# Fitting a nanobody to a helical face of a DUF4142 protein

An aspartate sits at the center of this site, on a helix where acidic side chains alternate with small nonpolar patches. The target is a DUF4142 domain-containing protein from Flavobacterium, and the binder is a nanobody. All structures and effects described here come from a structure prediction model, so real binding may differ.

Target sequence: MSPDVTASLDFNSLSSLNESNKKVIDISSIIYKQNKRIPNLDLILKVKEDHQENDRDLKELSKENLIVIPKPFYQLKLNKDSLRNKNSTKYLVKLMIREIDVQIDLLETIKDTTTNADFRSFAAKSSSTLKQNHEDLAMSFNL

Starting nanobody: QVQLQESGGGLVQAGGSLRLSCAASGNTDSINRMGWYRQAPGKEREFVAAIFYDGLIVYADSVKGRFTISRDNAKNTVYLQMNSLKPEDTAVYYCASRAKEYWGQGTQVTVSS

Co-folded model of the target and the binder:
């Protein structure tokens, strides 16, 4: 077996990416459960689906390259007053955008530093999708 | 929007040192990473180093051990300390934030042999 690609990848970067990706899935699910009649629900579900695709792709690439990414240990820190406010969806979308921006920065760093063509292609495709997610969310929720 | 301004470039002999600065202004709450890139004439722009808000630091292999990236605790300014400079380091150096969407105008670094 050839040398492991992880010699050129930062394990902490992949772990951070995996954690941030799952946070967006969680937040999008909270938004969906709170109100199924918001005008921009289709965008929220598209963003969730894009992140679910990234989750599947990262798992497949990790398996193919014999990389174990640990299950994330995190707790969403949500402000209870903001969740009870009539603007709770906008609050949650703002949190999603922050996580998406973290992911874009991580993906661009992976793209710029990896020697693995499959990880580079994944990072480029995912970064492009997430930049569109950011733009669409910011525009639709006037952020 | 975010505006980025590089400074600190110049002419230096091989083996010398320079310190670049990148000051950020505008809506800086959206910055999660500050990165340095460089572009030599006739070459593609390449990654040099990045520092994330949480302290994660990444270097290109070609600069490890010679360059150090750091961030001011007062925030909004990132530094690149460049030691043991080589002629191959000659380039325009750009700082960038948020996945290369915010780019400075660049500062020239010239390393003479």

Numbering runs sequentially along each chain, with no antibody scheme. The central aspartate is target D105, which initially meets binder R33, F52 and the CDR3 backbone. Farther along, binder K100 forms salt bridges with target E108 and D112, while framework Y37 and F47 rest against target D112. Mutations always refer to the binder, and each variant is compared with the current lead, at first the starting nanobody.

## R33Y, A99N and K100D

The calculation strongly disfavors this trio. No reliable pose emerges, so we can reason only from the old contacts. R33Y removes a salt bridge to target D105, A99N puts a polar group beside target I104, and K100D brings negative charge toward target E108 and D112. Repulsion is a plausible contributor.

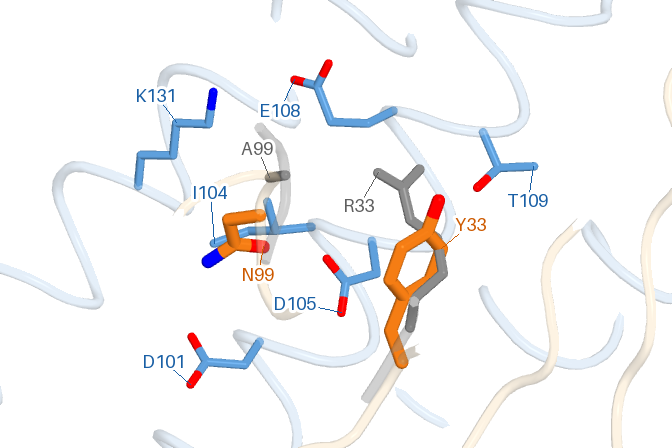
A99N and R33Y near target I104, D105 and T109, with old side chains gray, new ones orange and target residues blue. These views use one predicted model apiece and draw its polar contacts as dashes; the description keeps to bonds found in a majority of the models.

## N32D and F52Y

Together, N32D and F52Y are predicted to diminish binding greatly, and the placement becomes uncertain. Binder N32 lies against target V102, and binder F52 against target D105, L106 and T109. A new charge or hydroxyl could be costly to bury there.

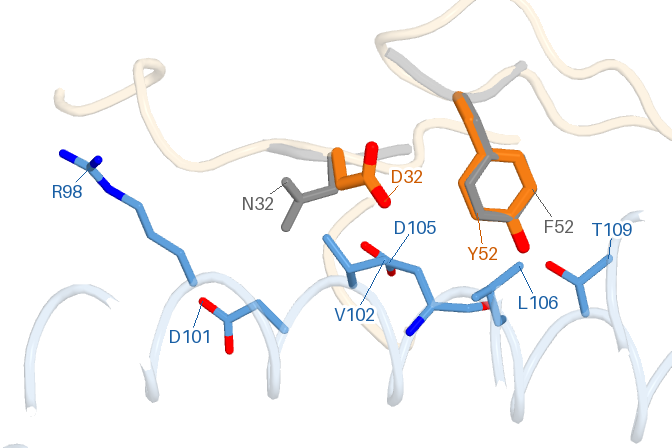
F52Y and N32D overlaid on the earlier pose, with target V102, D105 and L106.

## R33N and A99I

The predicted effect of R33N with A99I is strongly negative. The model cannot settle on a pose. Asparagine lacks the charge that pairs with target D105, and isoleucine, branched close to the backbone, may fit awkwardly by target I104.

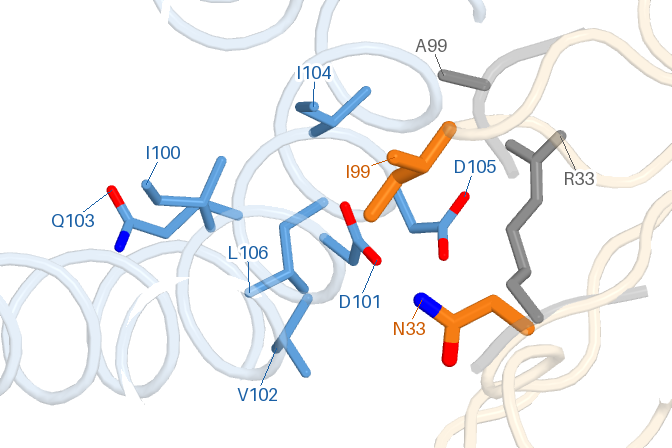
A99I and R33N overlaid on the earlier pose, with target I104 and D105.

## L56I and A99G

This pair is far inferior by the score and yields no dependable complex. Binder L56 in CDR2 only grazes target D10, S13 and L106. A99G has more to lose, deleting a methyl group that contacts target I104 and E108.

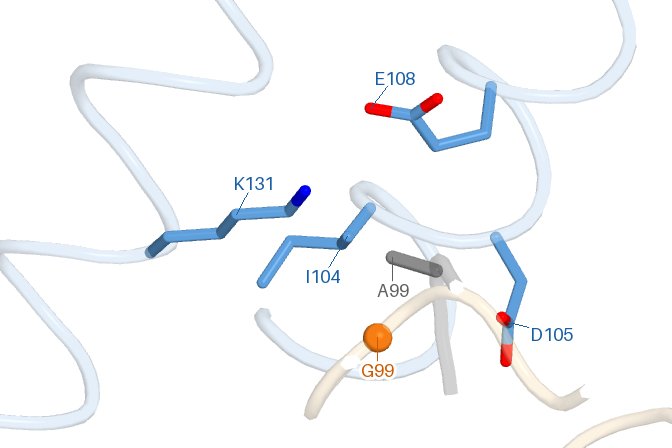
A99G overlaid on the earlier pose, with target I104, D105 and E108.

## T28V and A99G

T28V with A99G is predicted to be damaging, and the pose is again unresolved. Binder T28 has no consistent target contact, so suspicion falls on glycine, which may loosen the backbone that hydrogen-bonds to target D105.

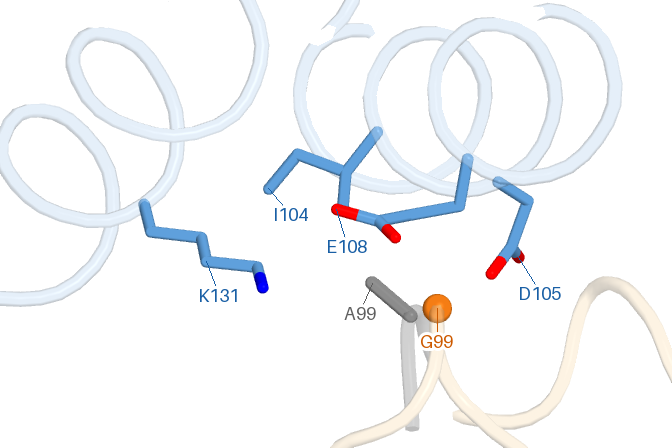
A99G beside target I104, D105 and E108.

## Y53T and A99F

The calculation favors Y53T with A99F, and this variant becomes the current lead. Binder position 53 has no stable contact before or after. Binder F99 keeps the backbone hydrogen bond to target D105 and trades packing on target E108 for D101 and K131, while retaining I104. Its ring probably suits the nonpolar surface of that isoleucine and the lysine's hydrocarbon stem, although Y53T could help indirectly.

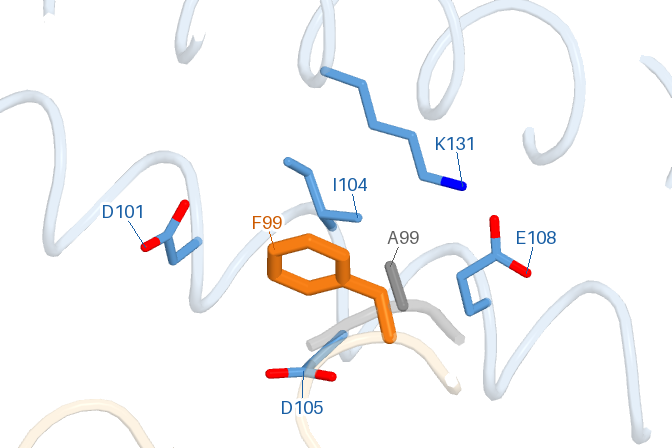
A99F among target D101, I104, D105 and K131.

## N32D and R98F

Combining N32D and R98F is predicted to diminish binding. The nanobody adopts a different pose. Binder D32 exchanges packing on target V102 for a salt bridge with target R98. Binder F98 packs against target D101, I104 and H134, where the arginine made only light contacts. These attractive interactions do not explain the decline, whose cause may lie in the shifted pose.

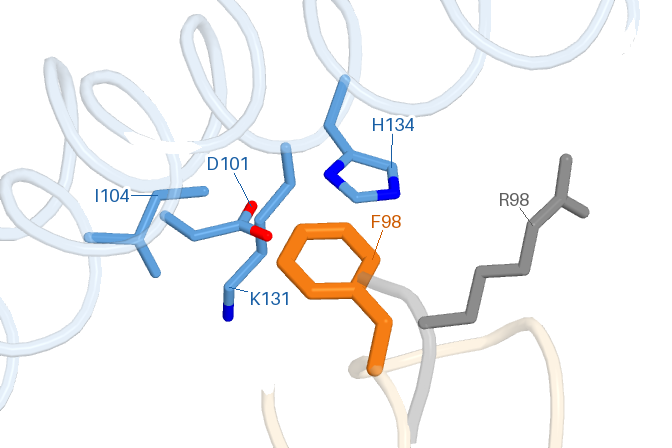
R98F near target D101, I104 and H134, with the old binder overlaid on the new pose.

## D29S, F52Y and F99G

These mutations are predicted to be highly damaging, leaving no trustworthy pose. Binder D29 has no steady partner in the current lead, but F99G strips the ring from target I104, and F52Y adds a hydroxyl to the ring beside target L106.

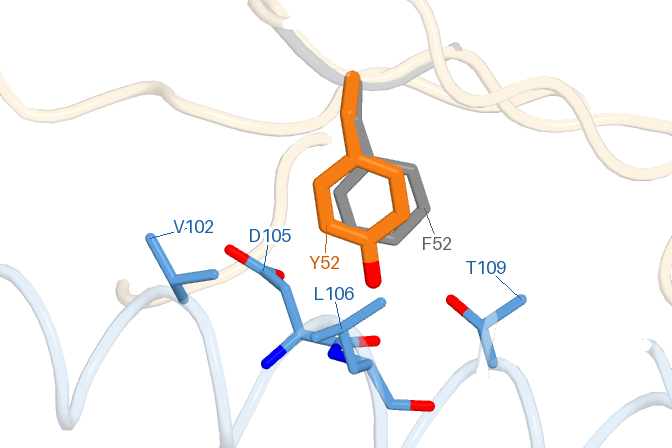
F52Y overlaid on the earlier pose, with target D105 and L106.

## F52L and L56K

By the score, F52L with L56K is far inferior. The binder's position is uncertain. Leucine cannot reproduce the flat ring lying on target D105 and L106. Binder L56 now packs against target N12 and S13, neutral residues that offer lysine no countercharge.

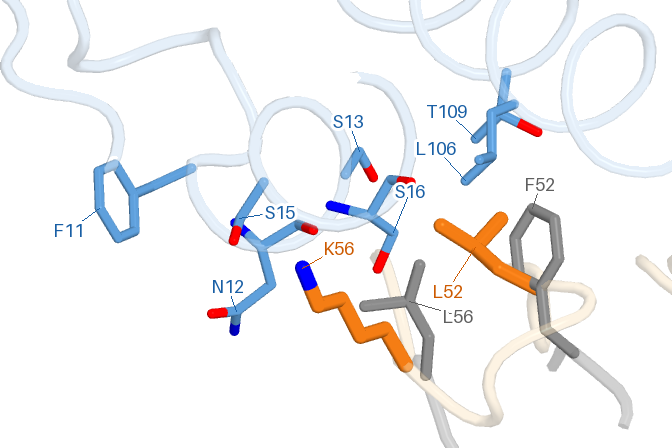
F52L and L56K overlaid on the earlier pose, with target N12, S13 and L106.

## F52V and K100Y

For F52V with K100Y, the predicted effect is sharply negative, with no convincing pose. Valine offers target L106 less surface, and tyrosine cannot replace the salt bridges to target E108 and D112.

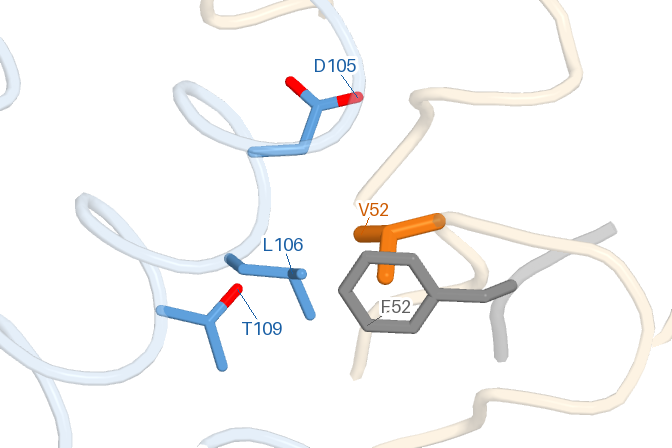
F52V beside target D105, L106 and T109.

## L56I and I57T

The calculation heavily disfavors L56I with I57T and finds no secure placement. Binder L56 rests on target N12 and S13, and binder I57 just brushes target D10. These peripheral contacts hardly explain so large a loss.

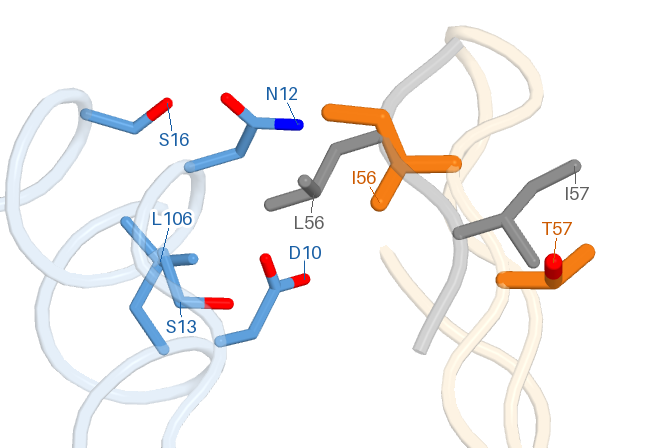
L56I and I57T near target D10, N12 and S13.

## I31L, D54I and L56I

This trio is predicted to boost binding and becomes the current lead. Binder position 31 still lacks a steady contact. Binder I54 brushes target V102 as well as S16, while binder I56 keeps target N12 but loses S13. Binder F52 and F99 gain packing on target T109 and D105, respectively.

Removing a negative charge near an acidic helix may help, though no mutation is isolated. Notice that L56I, previously seen only in disfavored variants, is acceptable in this company.

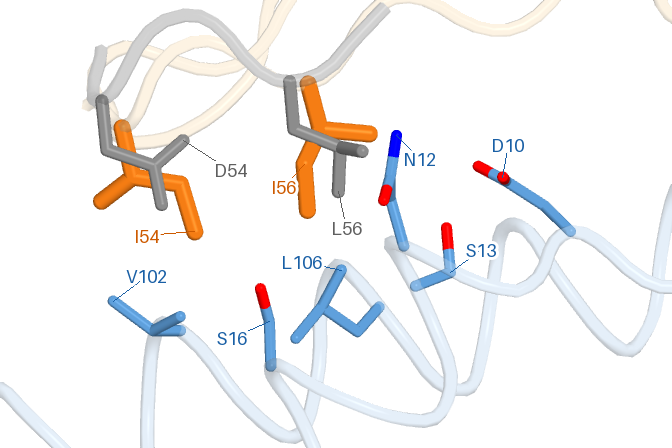
L56I and D54I near target N12, S16 and V102.

## N32T and R33A

N32T with R33A is predicted to be advantageous, and the pair is carried into the current lead. Binder T32 extends its packing from target V102 to R98 and D101, and hydrogen-bonds to target D105. Binder A33 gives up the salt bridge to that aspartate and the hydrogen bond to target T109, but hydrogen-bonds to D105 through its backbone. Binder I54 now packs on target V102, while binder F52 loses target T109.

A small side chain may let CDR1 approach more closely, with short polar groups satisfying the carboxylate. The original salt bridge is dispensable in this setting.

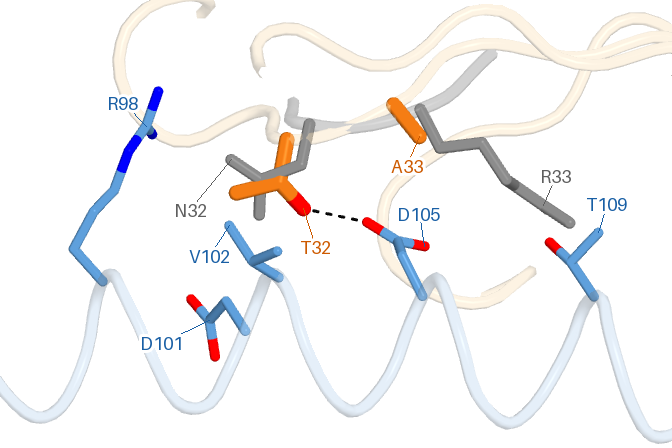
N32T and R33A with target R98, D101, V102 and D105.

## F52Y, R98L and F99I

A large negative effect is predicted for this combination, and its pose is indeterminate. R98L removes a hydrogen bond to target H134, while F52Y and F99I alter both rings that lie against target D105.

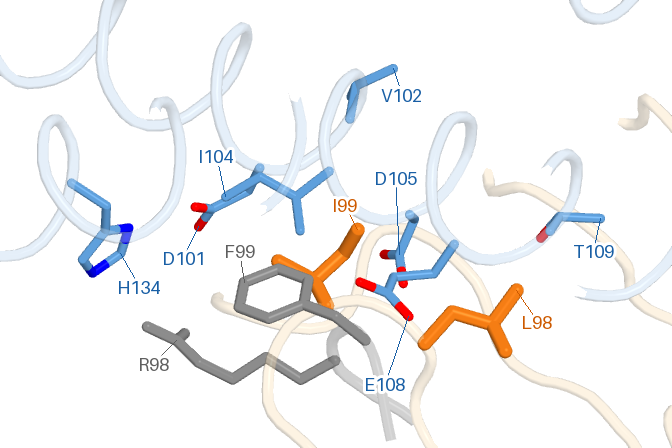
F99I and R98L overlaid on the earlier pose, with target I104, D105 and H134.

## F52P and R98K

F52P with R98K is strongly disfavored by the calculation. No clear pose remains. Proline removes the aromatic ring and may distort CDR2, while lysine keeps the charge but may fall short of target H134.

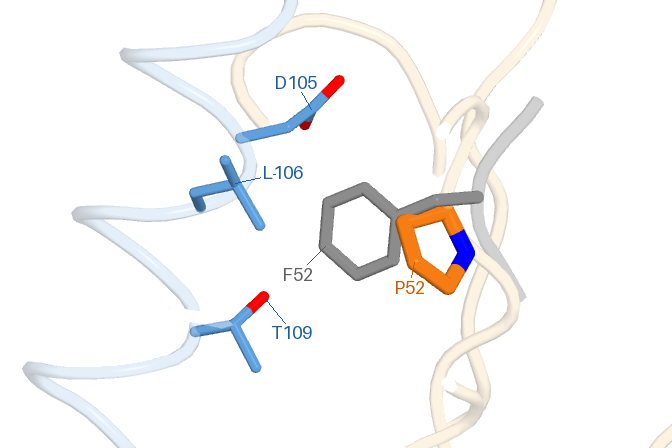
F52P overlaid on the earlier pose, with target D105 and L106.

## T32N, I54D and F99G

These changes are predicted to diminish binding severely, without a reliable pose. They undo the binder threonine that bonds to target D105, return a charge beside target V102 and remove the ring covering target I104. Any of these could contribute.

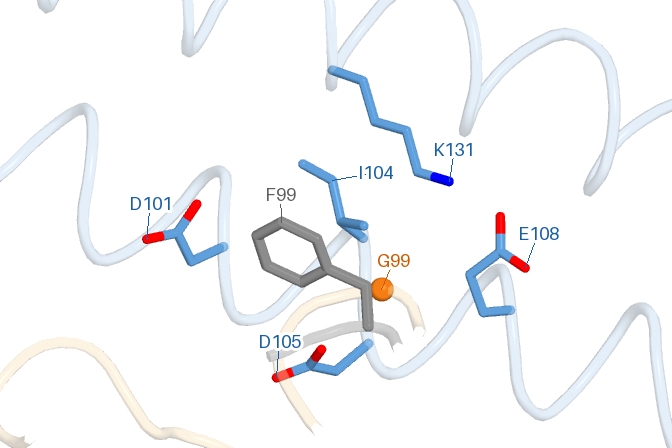
F99G beside target D101, I104, D105 and K131.

## F52L and V58K

F52L with V58K proves much inferior by the score, and the placement is unresolved. Besides losing the ring on target L106, it substitutes a long, charged chain for the compact valine against target T109.

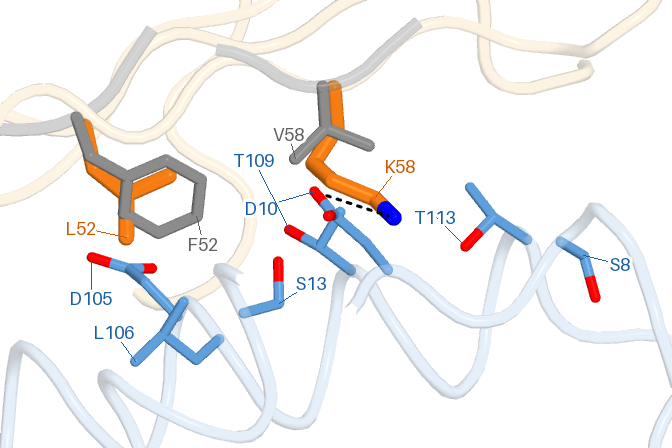
V58K and F52L near target D105, L106 and T109.

## S30H and F52L

S30H with F52L is predicted to be very damaging, again without a dependable pose. Binder S30 only skims target R98 and D101, making the lost ring at binder position 52 the likelier cause, although histidine might crowd CDR1.

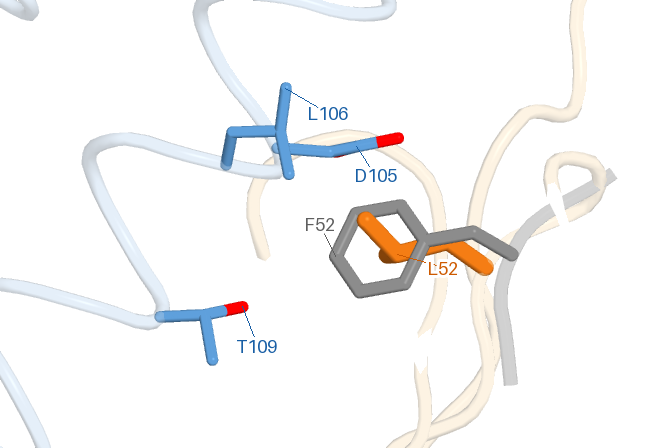
F52L overlaid on the earlier pose, with target D105, L106 and T109.

## What this target wants

The best design overall carries I31L, N32T, R33A, Y53T, D54I, L56I and A99F. It is far superior to the start by the score, and its interface is predicted with confidence.

Final nanobody: QVQLQESGGGLVQAGGSLRLSCAASGNTDSLTAMGWYRQAPGKEREFVAAIFTIGIIVYADSVKGRFTISRDNAKNTVYLQMNSLKPEDTAVYYCASRFKEYWGQGTQVTVSS

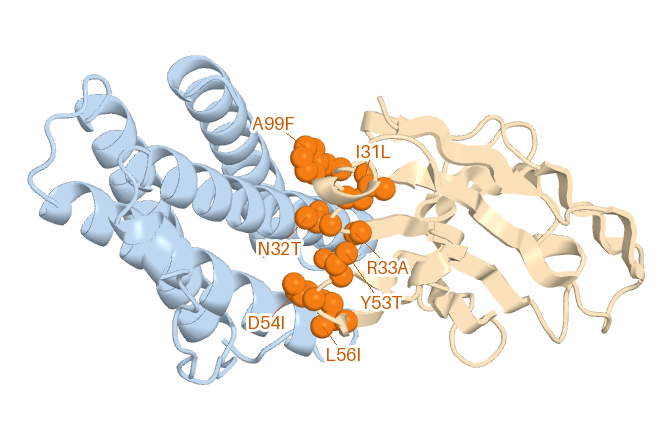
The final complex, with the target pale blue, the binder pale orange and mutated side chains as orange spheres.

The predictions favor surrounding target D105 with hydrogen bonds, from a small polar residue at binder position 32 and from the backbone at 33 and 99. They favor alanine at 33 alongside that threonine, and phenylalanines at 52 and 99 to cover target L106 and I104. Aliphatic side chains at binder positions 54, 56 and 58 meet target V102, N12 and T109.

At the edges, the favored design keeps binder K100 against target E108 and D112, binder R98 bonded to target H134, and framework Y37 and F47 on target D112. The backbone of binder D29 and L31 hydrogen-bonds to target R98.

The predictions argue against glycine at binder position 99, aspartate at 32 or 54, and replacing binder F52, R98 or K100. Since every mutation comes with others, these preferences remain inferences from combinations.